Reading the interface between a nanobody and SepF

The target is the cell division protein SepF from Mycoplasmatota, or possibly one domain of it: MFGKKRKETKPKTLLTSFDLMQTKTVLSSDELLDLCDVILGGRALLANFERIPVAEANRMLAFLSGAVYALNGQVHQTGPHTFLFAGEKEYLDGTLKQYIEDVK

The starting binder is a nanobody of 114 residues: QVQLVESGGGLVQVGGSLRLSCVVSGSVLIFDAIGWYRQAPGKRREMVADIGAFGLTDYAGSVKGRFTISRDNAKKTSYLQMNNVKPEDTGVYYCRLLGDDDYWGQGTQVTVSS

Structure prediction before any mutation:
């Protein structure tokens, strides 16, 4: 046996956290729970709030940030109206961190 | 129970700068957006800028590029940096907590003189 095959190497066919990231332009606060389900389902969410008022978007951000906190995750603002939400596990492969650095 | 107190108003020359502060007490500020509004004599109160707890901002077209809204959540304070002020910026400036209930400060006067 020539070493461990379970050494966490990623085959070319496996999807990264960045590959699984869901991008959304938020059109209504009615989408809140659907957006939260993306995060809870283990996908990064890249959400843009440019089409809803600041006060409304702010309430959605507060709710989604709470869900991310429960997952020991991080929320990053990646643009003037754009935020990345992900749980701790989604940051482990480093692809989300690389994306955040690239858009700075 | 919630109180908002503005400060920093006064006389400022055309083209000058002034920084307003709004301190919020009696609430969990981290979730609610804060707005700045102004009212000139004989005119309706108008929005100047809004800021959410997480960095979202919006500005009235008349102040874009000249005014900057910010907030310090730990101090429960919002700031309005007014640069390159114009006579049209004269008025009473109010801060507003944009929550389920509508709370306003008492206002601070800004007068732009030539």
């Amino acid at each position: 046996m020539f070493g461990k095959k379970r050494k966490e190497t990623k085959p070319k066919t496996l999807l990264t956290s960045f590959d699984l990231m869901q991008t959304k332009t938020v059109l209504s606060s009615d989408e809140l729970l659907d957006l939260c389900d993306v995060i809870l389902g283990g996908r990064a969410l890249l959400a843009n709030f440019e089409r809803i008022p600041v006060a409304e978007a702010n309430r959605m951000l507060a709710f989604l940030s709470g869900a991310v906190y429960a997952l020991n995750g991080q929320v990053h603002q990646t643009g003037p109206h754009t935020f990345l939400f992900a749980g701790e596990k989604e940051y482990l492969d480093g692809t989300l961190k690389q994306y955040i650095e690239d858009v700075k | 129970q919630v109180q908002l107190v503005e400060s920093g108003g006064g006389l400022v020359q055309v083209g000058g700068s002034l920084r307003l502060s709004c301190v919020v007490s009696g609430s969990v500020l981290i979730f609610d957006a804060i707005g700045w509004y102004r009212q000139a004599p004989g005119k309706r109160r108008e929005m100047v800028a809004d800021i959410g707890a997480f960095g979202l901002t919006d500005y009235a077209g008349s102040v874009k590029g000249r005014f900057t809204i910010s907030r310090d959540n730990a101090k429960k304070t919002s700031y309005l940096q007014m640069n390159n002020v114009k006579p049209e910026d004269t008025g009473v400036y109010y801060c507003r907590l944009l929550g389920d209930d509508d709370y306003w400060g008492q206002g601070t006067q800004v007068t732009v003189s030539s």

The site on SepF comprises a helical surface (Val54, Ala55, Asn58, Arg59, Leu61, Ala62, Ser65, Gly66, Tyr69), strand residues Val75, Gln77 and Phe83, and loop residues Pro80 and His81. Numbering is sequential along each chain and follows no antibody scheme. Every replacement is in the binder, and each mutant is made from the running best and compared with it. All structures and binding effects here come from computation rather than measurement.

1. Q: What does Ala33→Pro/Asp50→Glu/Leu98→Ser do to the starting design? Ala33 in CDR1 rests on target Ala55, Asp50 in CDR2 lies against target Val54, and Leu98 in CDR3 grazes target Ala55 and Arg59.
A: The mutant outperforms the start by a wide margin in silico and becomes the running best. The binder shifts: Pro33 meets target Asn58, Glu50 brushes target Ala55 and Arg59, and Ser98 has no lasting contact. Binder Leu29 gains target Tyr69, and binder Phe31 gains target Ser65 and Gly66. In exchange, the backbones of binder Phe31 and Ala53 lose their hydrogen bonds to target Asn58, and binder Phe54 leaves target Ala62. Proline may stiffen CDR1 in a useful shape, but no replacement can be credited alone.

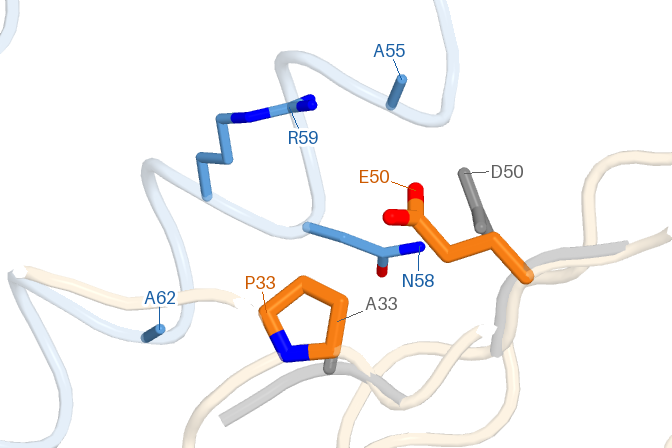
Ala33→Pro/Asp50→Glu near target Ala55, Asn58, Arg59 and Ala62, with the old binder overlaid on the new pose, old side chains gray, new ones orange and target residues blue. Only one of the repeated predictions is pictured each time, with dashes for its possible hydrogen bonds; the discussion ignores those that don't recur across predictions.

2. Q: What happens with Pro33→Ala/Glu50→Asp, which leaves Ser98 in place? Pro33 sits against target Asn58, and Glu50 skims target Ala55 and Arg59.
A: This mutant greatly underperforms in silico and has no reliable placement on SepF. Ser98 alone therefore does not reproduce the gain, which seems to need Pro33, Glu50 or both.

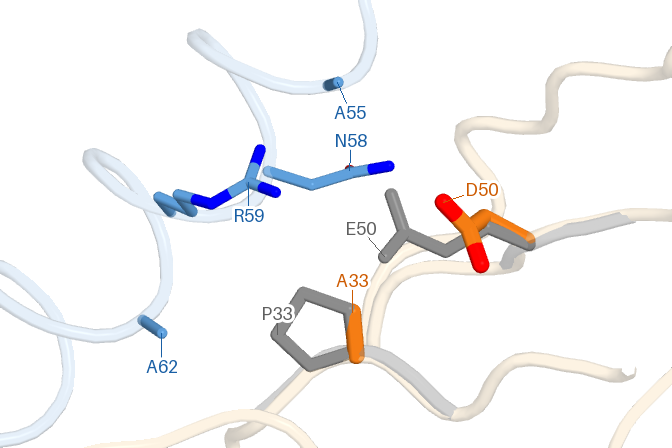
Pro33→Ala/Glu50→Asp, overlaid on the earlier pose, near target Ala55, Asn58 and Arg59.

3. Q: How does Leu56→Ala fare? This CDR2 leucine lies against target Phe83, and its backbone hydrogen-bonds to target Asn58.
A: It underperforms heavily in silico, leaving the binding position uncertain. Alanine offers the same backbone groups, so the likely loss is the nonpolar side chain that reaches the target's aromatic ring.

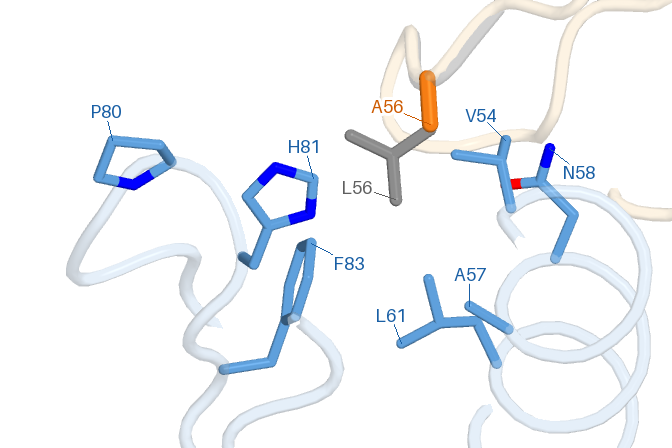
Leu56→Ala, overlaid on the earlier pose, near target Asn58, Leu61 and Phe83.

4. Q: What about Leu56→Ile/Thr57→Ser? Leu56 contacts target Asn58 and Phe83, while its neighbour Thr57 just reaches target Val54.
A: In silico the pair falls far below the running best, and no dependable complex emerges. Isoleucine matches leucine in size but branches nearer the backbone, so shape may matter, although Ser57 could also be responsible.

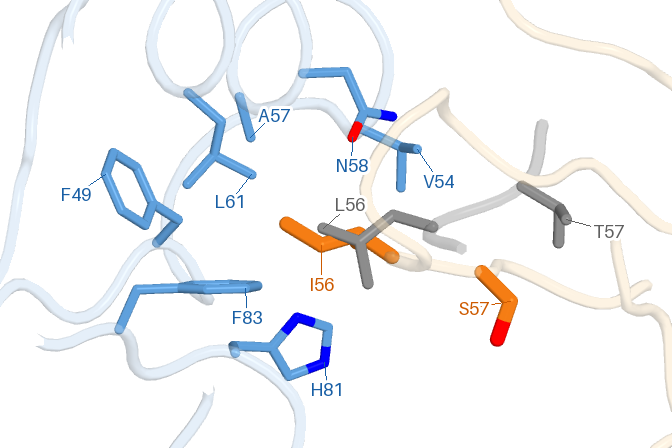
Leu56→Ile/Thr57→Ser beside target Val54, Asn58 and Phe83.

5. Q: Where does Leu29→Glu/Gly52→Glu/Leu56→Ile lead? Leu29 leans on target Tyr69, Gly52 in CDR2 grazes target Asn58, and Leu56 meets target Asn58 and Phe83.
A: The mutant underperforms severely in silico, with no trustworthy contacts to inspect. Charge at a nonpolar contact, crowding where glycine was and the altered branching at 56 are all plausible costs.

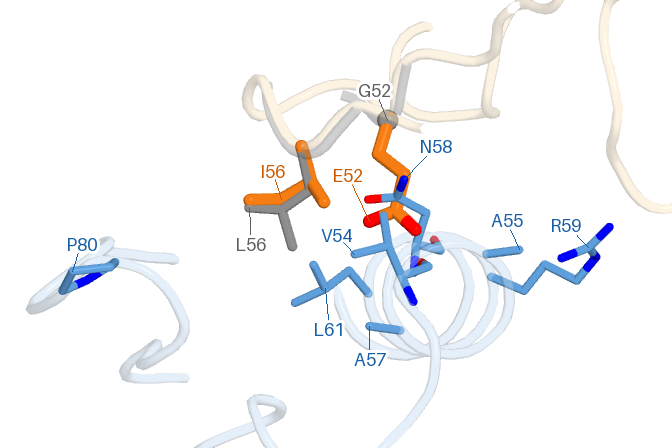
Gly52→Glu/Leu56→Ile, overlaid on the earlier pose, near target Val54, Asn58 and Leu61.

6. Q: What follows from Phe54→Tyr? This CDR2 ring lies on a nonpolar patch formed by target Leu61, Val75 and Phe83.
A: Tyrosine outperforms phenylalanine in silico and is carried forward. The ring keeps those partners and adds a hydrogen bond to target Ser65. The hydroxyl is the only chemical difference, so the gain probably comes from pairing it with a polar group at the edge of the patch.

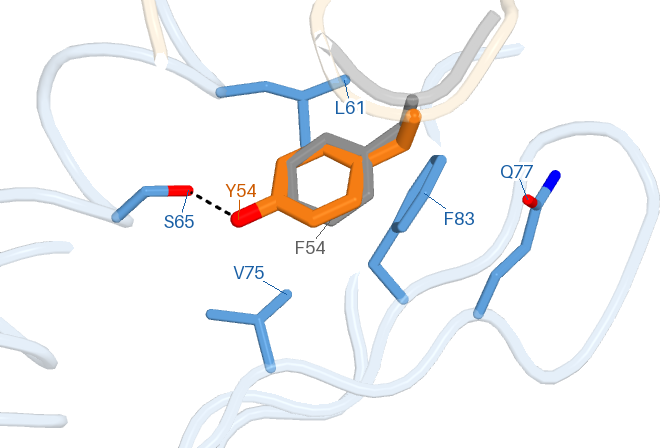
Phe54→Tyr among target Leu61, Ser65, Val75 and Phe83.

7. Q: How does Asp32→Glu/Leu56→Asn compare? Asp32 in CDR1 lightly touches target Ala62, and Leu56 now contacts the target chiefly through its backbone hydrogen bond to Asn58.
A: It underperforms by a large margin in silico and cannot be placed with confidence. Polar asparagine may suit leucine's surroundings poorly, though the longer acid at 32 is not tested separately.

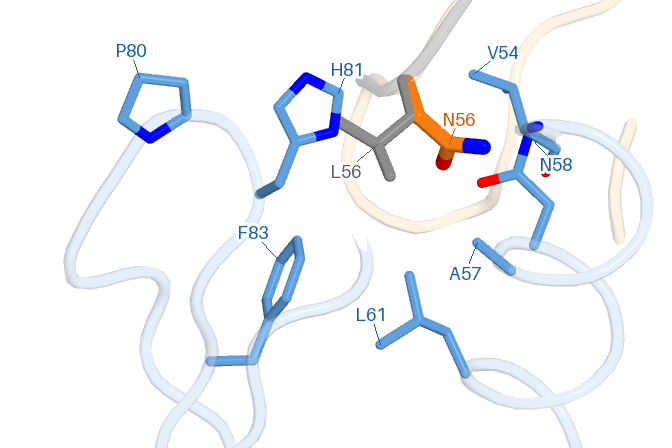
Leu56→Asn, overlaid on the earlier pose, near target Asn58, Leu61 and Phe83.

8. Q: What is the effect of Pro33→Gln/Tyr54→Leu? Pro33 rests on target Asn58, while Tyr54 covers target Leu61, Val75 and Phe83 and hydrogen-bonds to target Ser65.
A: Performance drops steeply in silico, and the bound arrangement is unresolved. Leucine lacks both the flat ring and the hydroxyl, and glutamine releases proline's backbone constraint. Either change might account for the drop.

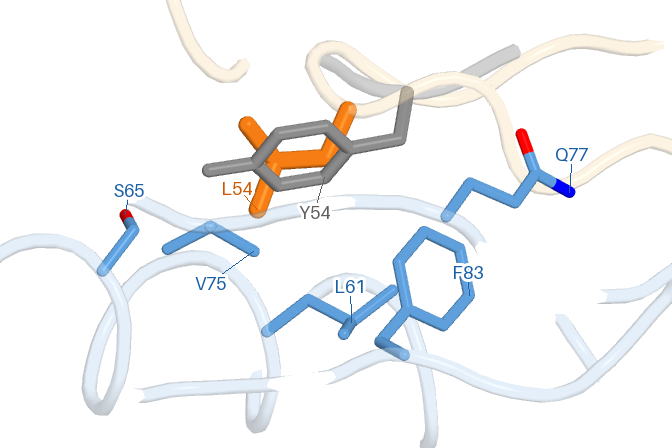
Tyr54→Leu among target Leu61, Ser65, Val75 and Phe83.

9. Q: And Phe31→Pro/Glu50→Asp/Tyr54→Phe? Phe31 in CDR1 spreads over target Ala62, Ser65, Gly66 and Tyr69. Glu50 skims target Ala55 and Asn58, and Tyr54 spans the nonpolar patch and target Ser65.
A: The running best far outperforms this mutant in silico, and the mutant finds no convincing fit. The target's small alanine and glycine probably leave room for a ring that proline cannot replace, but the other two replacements may share the blame.

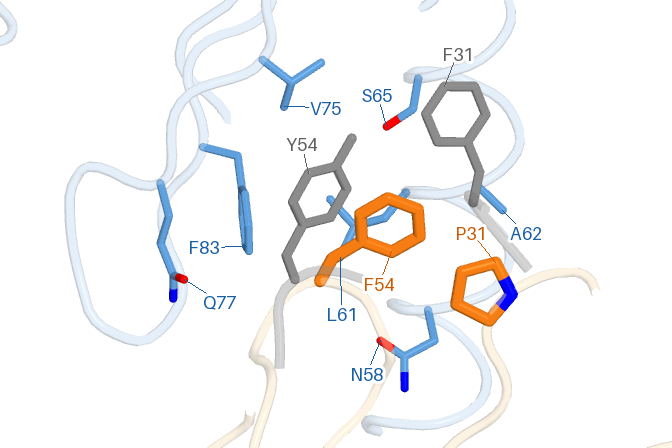
Phe31→Pro/Tyr54→Phe near target Leu61, Ala62, Ser65 and Phe83.

10. Q: What does Glu50→Asp/Tyr54→Phe do with Phe31 retained? Again Glu50 brushes target Ala55 and Asn58, and Tyr54 sits on the patch, bonded to target Ser65.
A: It also underperforms greatly in silico, although its contacts can be read. Asp50 grazes only target Asn58. Phe54 keeps target Val75 and Phe83 but loses target Leu61 and the hydrogen bond. This loss exceeds the gain in mutant 6, suggesting that the shorter acid carries its own cost.

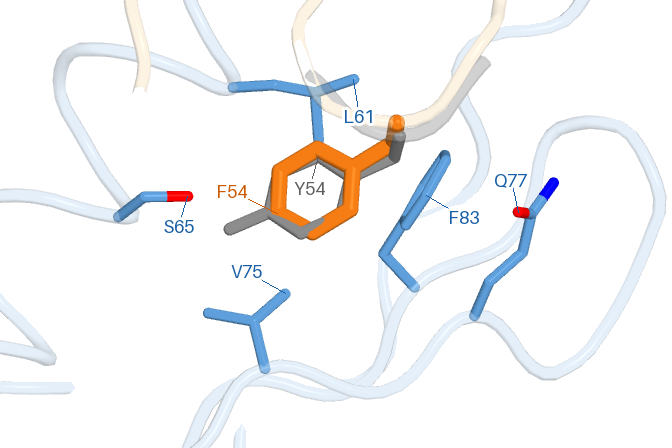
Tyr54→Phe among target Leu61, Ser65, Val75 and Phe83.

11. Q: How does Leu56→Gln/Asp58→Phe turn out? The backbone of Leu56 bonds to target Asn58, and Asp58 in CDR2 just reaches target Val54.
A: The mutant underperforms sharply in silico, without a credible bound position. A polar side chain at 56 may again be unsuitable, or the bulky ring at 58 may crowd the rim of the interface.

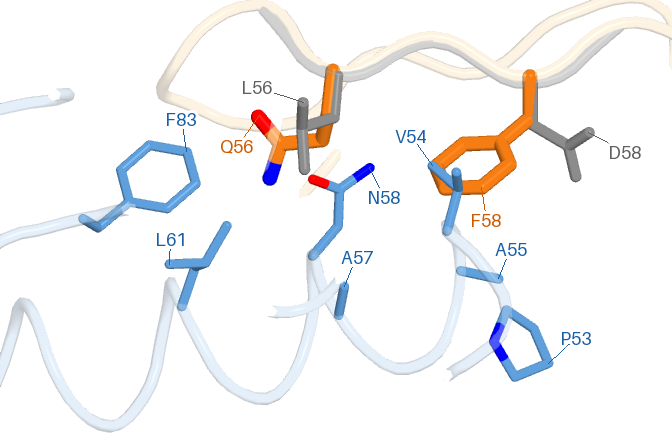
Leu56→Gln/Asp58→Phe, overlaid on the earlier pose, near target Val54, Asn58 and Phe83.

12. Q: What comes of Asp58→Thr/Asp101→Gly? Asp58 grazes target Val54, and Asp101 in CDR3 has no persistent contact with SepF.
A: This mutant outperforms the running best in silico, and both replacements are kept. Thr58 still only grazes target Val54 and Gly101 makes no stable contact, so their own contacts do not explain the gain. Elsewhere in this design, binder Glu50 forms a salt bridge with target Arg59, and binder Leu56 again lies on target Phe83. Removing the acids may act indirectly.

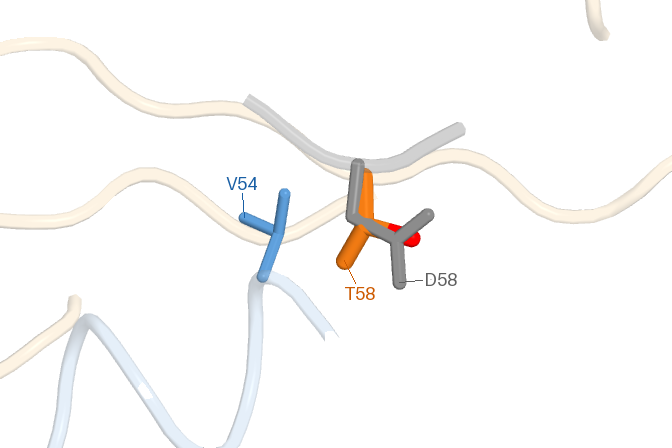
Asp58→Thr beside target Val54.

13. Q: What happens with Pro33→Val/Leu56→Val? Both old residues contact target Asn58, and Leu56 also meets target Phe83.
A: In silico it underperforms by a long way, and its placement is unreliable. Valine is nonpolar, but it has neither proline's ring nor leucine's reach, so hydrophobicity alone seems insufficient at one or both positions.

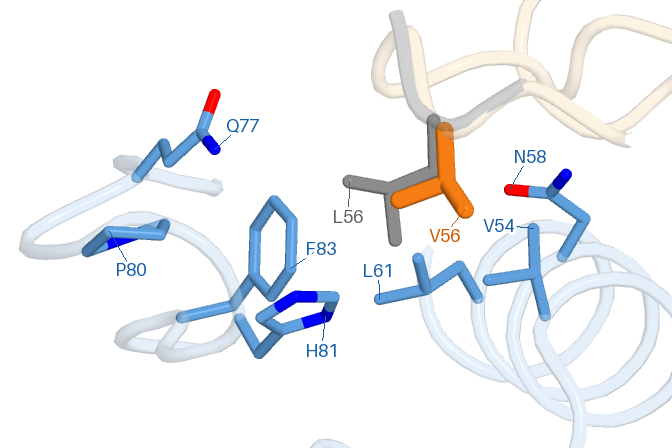
Leu56→Val, overlaid on the earlier pose, near target Asn58, Leu61 and Phe83.

14. Q: How does Pro33→Leu/Glu50→Trp/Leu56→Arg fare? Pro33 lies against target Asn58, Glu50 pairs with target Arg59, and Leu56 engages target Asn58 and Phe83.
A: The mutant trails far behind in silico and yields no well-defined complex. Tryptophan cannot form the salt bridge, arginine brings charge to a nonpolar contact, and leucine may loosen CDR1. Their effects cannot be separated.

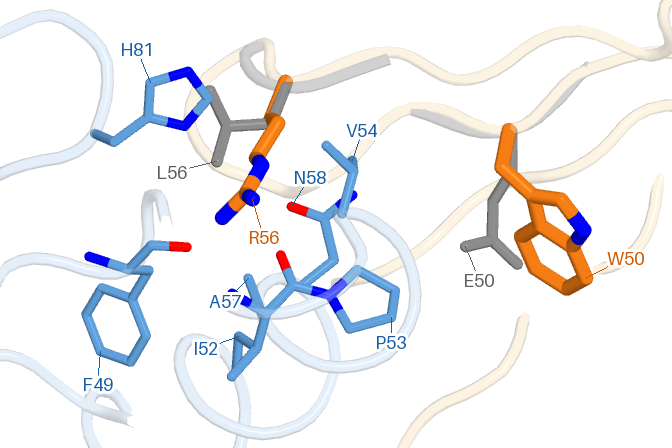
Glu50→Trp/Leu56→Arg, overlaid on the earlier pose, near target Val54, Asn58 and His81.

15. Q: What about Ile51→Pro alone? Ile51 in CDR2 makes only glancing contact with target Asn58.
A: Proline greatly underperforms isoleucine in silico, and the binding geometry becomes uncertain. Such a faint contact hardly explains this. More likely proline, which removes a backbone hydrogen-bond donor and restricts rotation, distorts the base of CDR2.

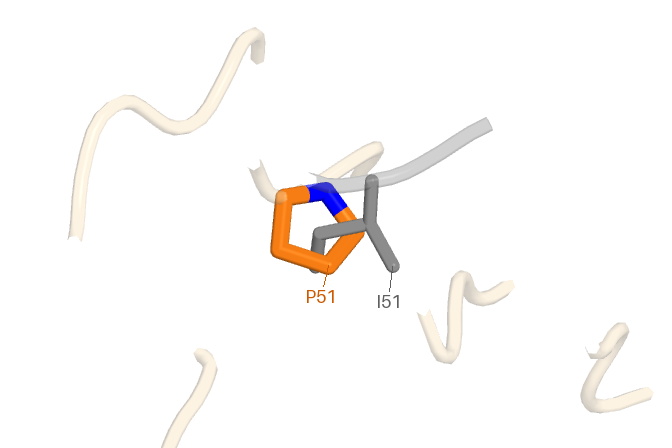
Ile51→Pro, with no target residue near enough to be drawn.

16. Q: What does Thr57→Trp do? Thr57 lightly touches target Val54.
A: It underperforms in silico, though less severely than the preceding mutant. Trp57 makes the same light contact, so the large ring gains no new partner. The contacts leave the cause of the decline open.

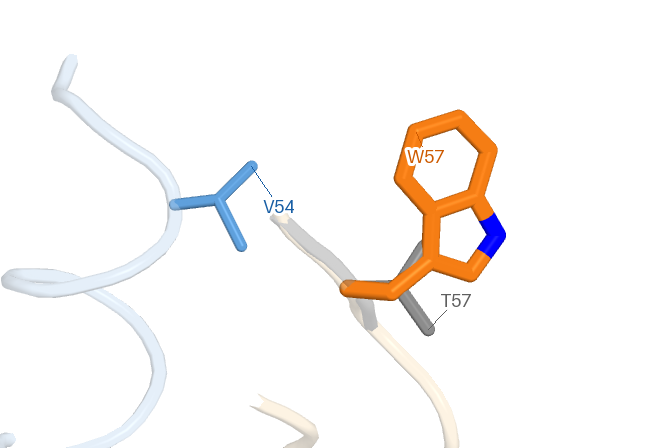
Thr57→Trp beside target Val54.

17. Q: Where does Gly52→Gln/Tyr54→Phe/Leu56→Ile lead? Gly52 brushes target Asn58, Tyr54 covers the nonpolar patch and bonds to target Ser65, and Leu56 meets target Asn58 and Phe83.
A: This combination underperforms heavily in silico, with no secure placement. Mutant 6 suggests that losing the hydroxyl is costly, and added bulk at 52 or different branching at 56 may compound the loss.

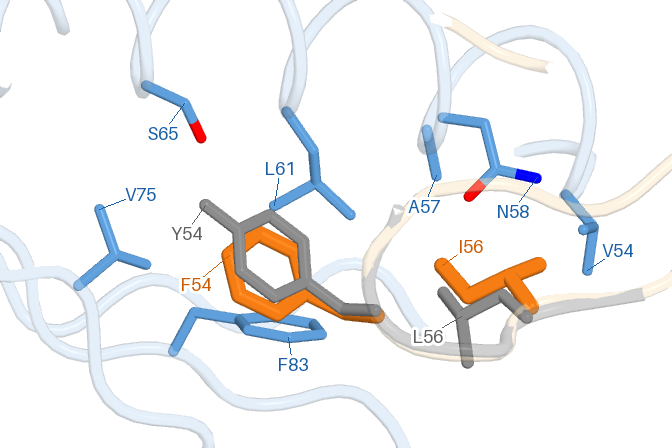
Tyr54→Phe/Leu56→Ile, overlaid on the earlier pose, near target Asn58, Ser65 and Phe83.

18. Q: How does Phe31→Ile/Glu50→Asp/Tyr54→Phe compare? Phe31 covers target Ala62, Ser65, Gly66 and Tyr69, Glu50 pairs with target Arg59, and Tyr54 engages the patch and target Ser65.
A: It falls well below the running best in silico, a large loss that leaves its contacts undetermined. Each replacement is chemically mild, yet together they remove a flat ring, some of the acid's reach and a hydroxyl, any of which may matter to the fit.

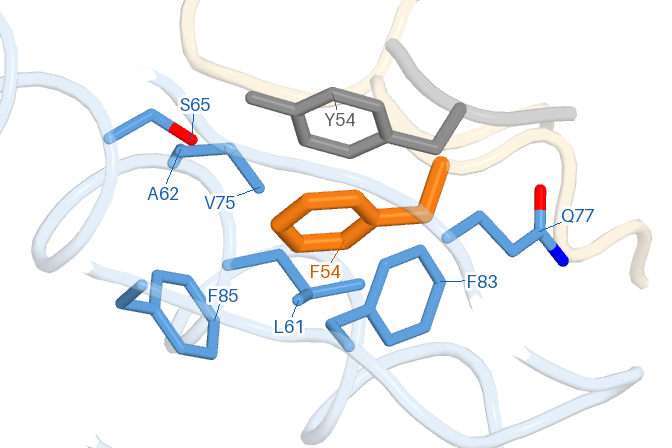
Tyr54→Phe, overlaid on the earlier pose, near target Leu61, Ser65, Val75 and Phe83.

The overall best is mutant 12, which far outperforms the start in silico and has a confidently predicted interface. It carries Ala33→Pro/Asp50→Glu/Phe54→Tyr/Asp58→Thr/Leu98→Ser/Asp101→Gly.

Its sequence is: QVQLVESGGGLVQVGGSLRLSCVVSGSVLIFDPIGWYRQAPGKRREMVAEIGAYGLTTYAGSVKGRFTISRDNAKKTSYLQMNNVKPEDTGVYYCRLSGDGDYWGQGTQVTVSS

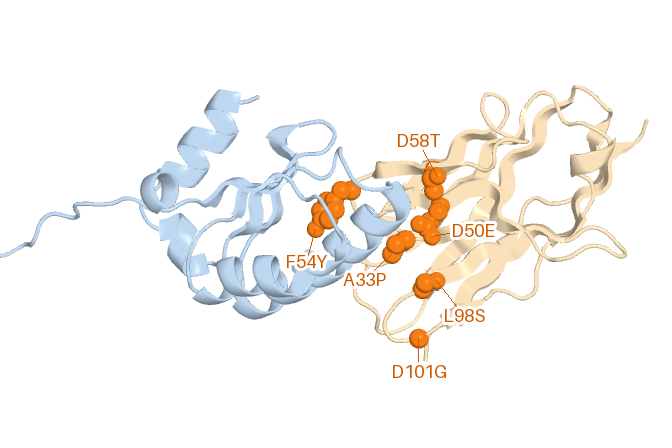
The whole final complex, with the target pale blue, the binder pale orange and side chains that differ from the start as orange spheres.

What does SepF want from a binder? The predictions favor an interface carried by CDR1 and CDR2. In CDR1, they favor nonpolar Leu29 against target Tyr69, aromatic Phe31 over the target helix around Gly66, and Pro33 against target Asn58. In CDR2, they favor glutamate at 50, long enough to reach target Arg59, and tyrosine at 54, with its ring on target Leu61, Val75 and Phe83 and a hydrogen bond to target Ser65. At 56 they favor leucine, lying on target Phe83 with its backbone bonded to target Asn58. Single replacements support Tyr54 and Leu56, while the other preferences rest on contacts and combined changes.

The predictions disfavor alanine at binder position 56, proline at 51 and tryptophan at 57. Every mutant that otherwise replaces Leu56, enlarges Gly52 or shortens Glu50 also underperforms, though always alongside other replacements. The modelled interface thus appears sensitive to side-chain shape and length, even among chemically similar residues.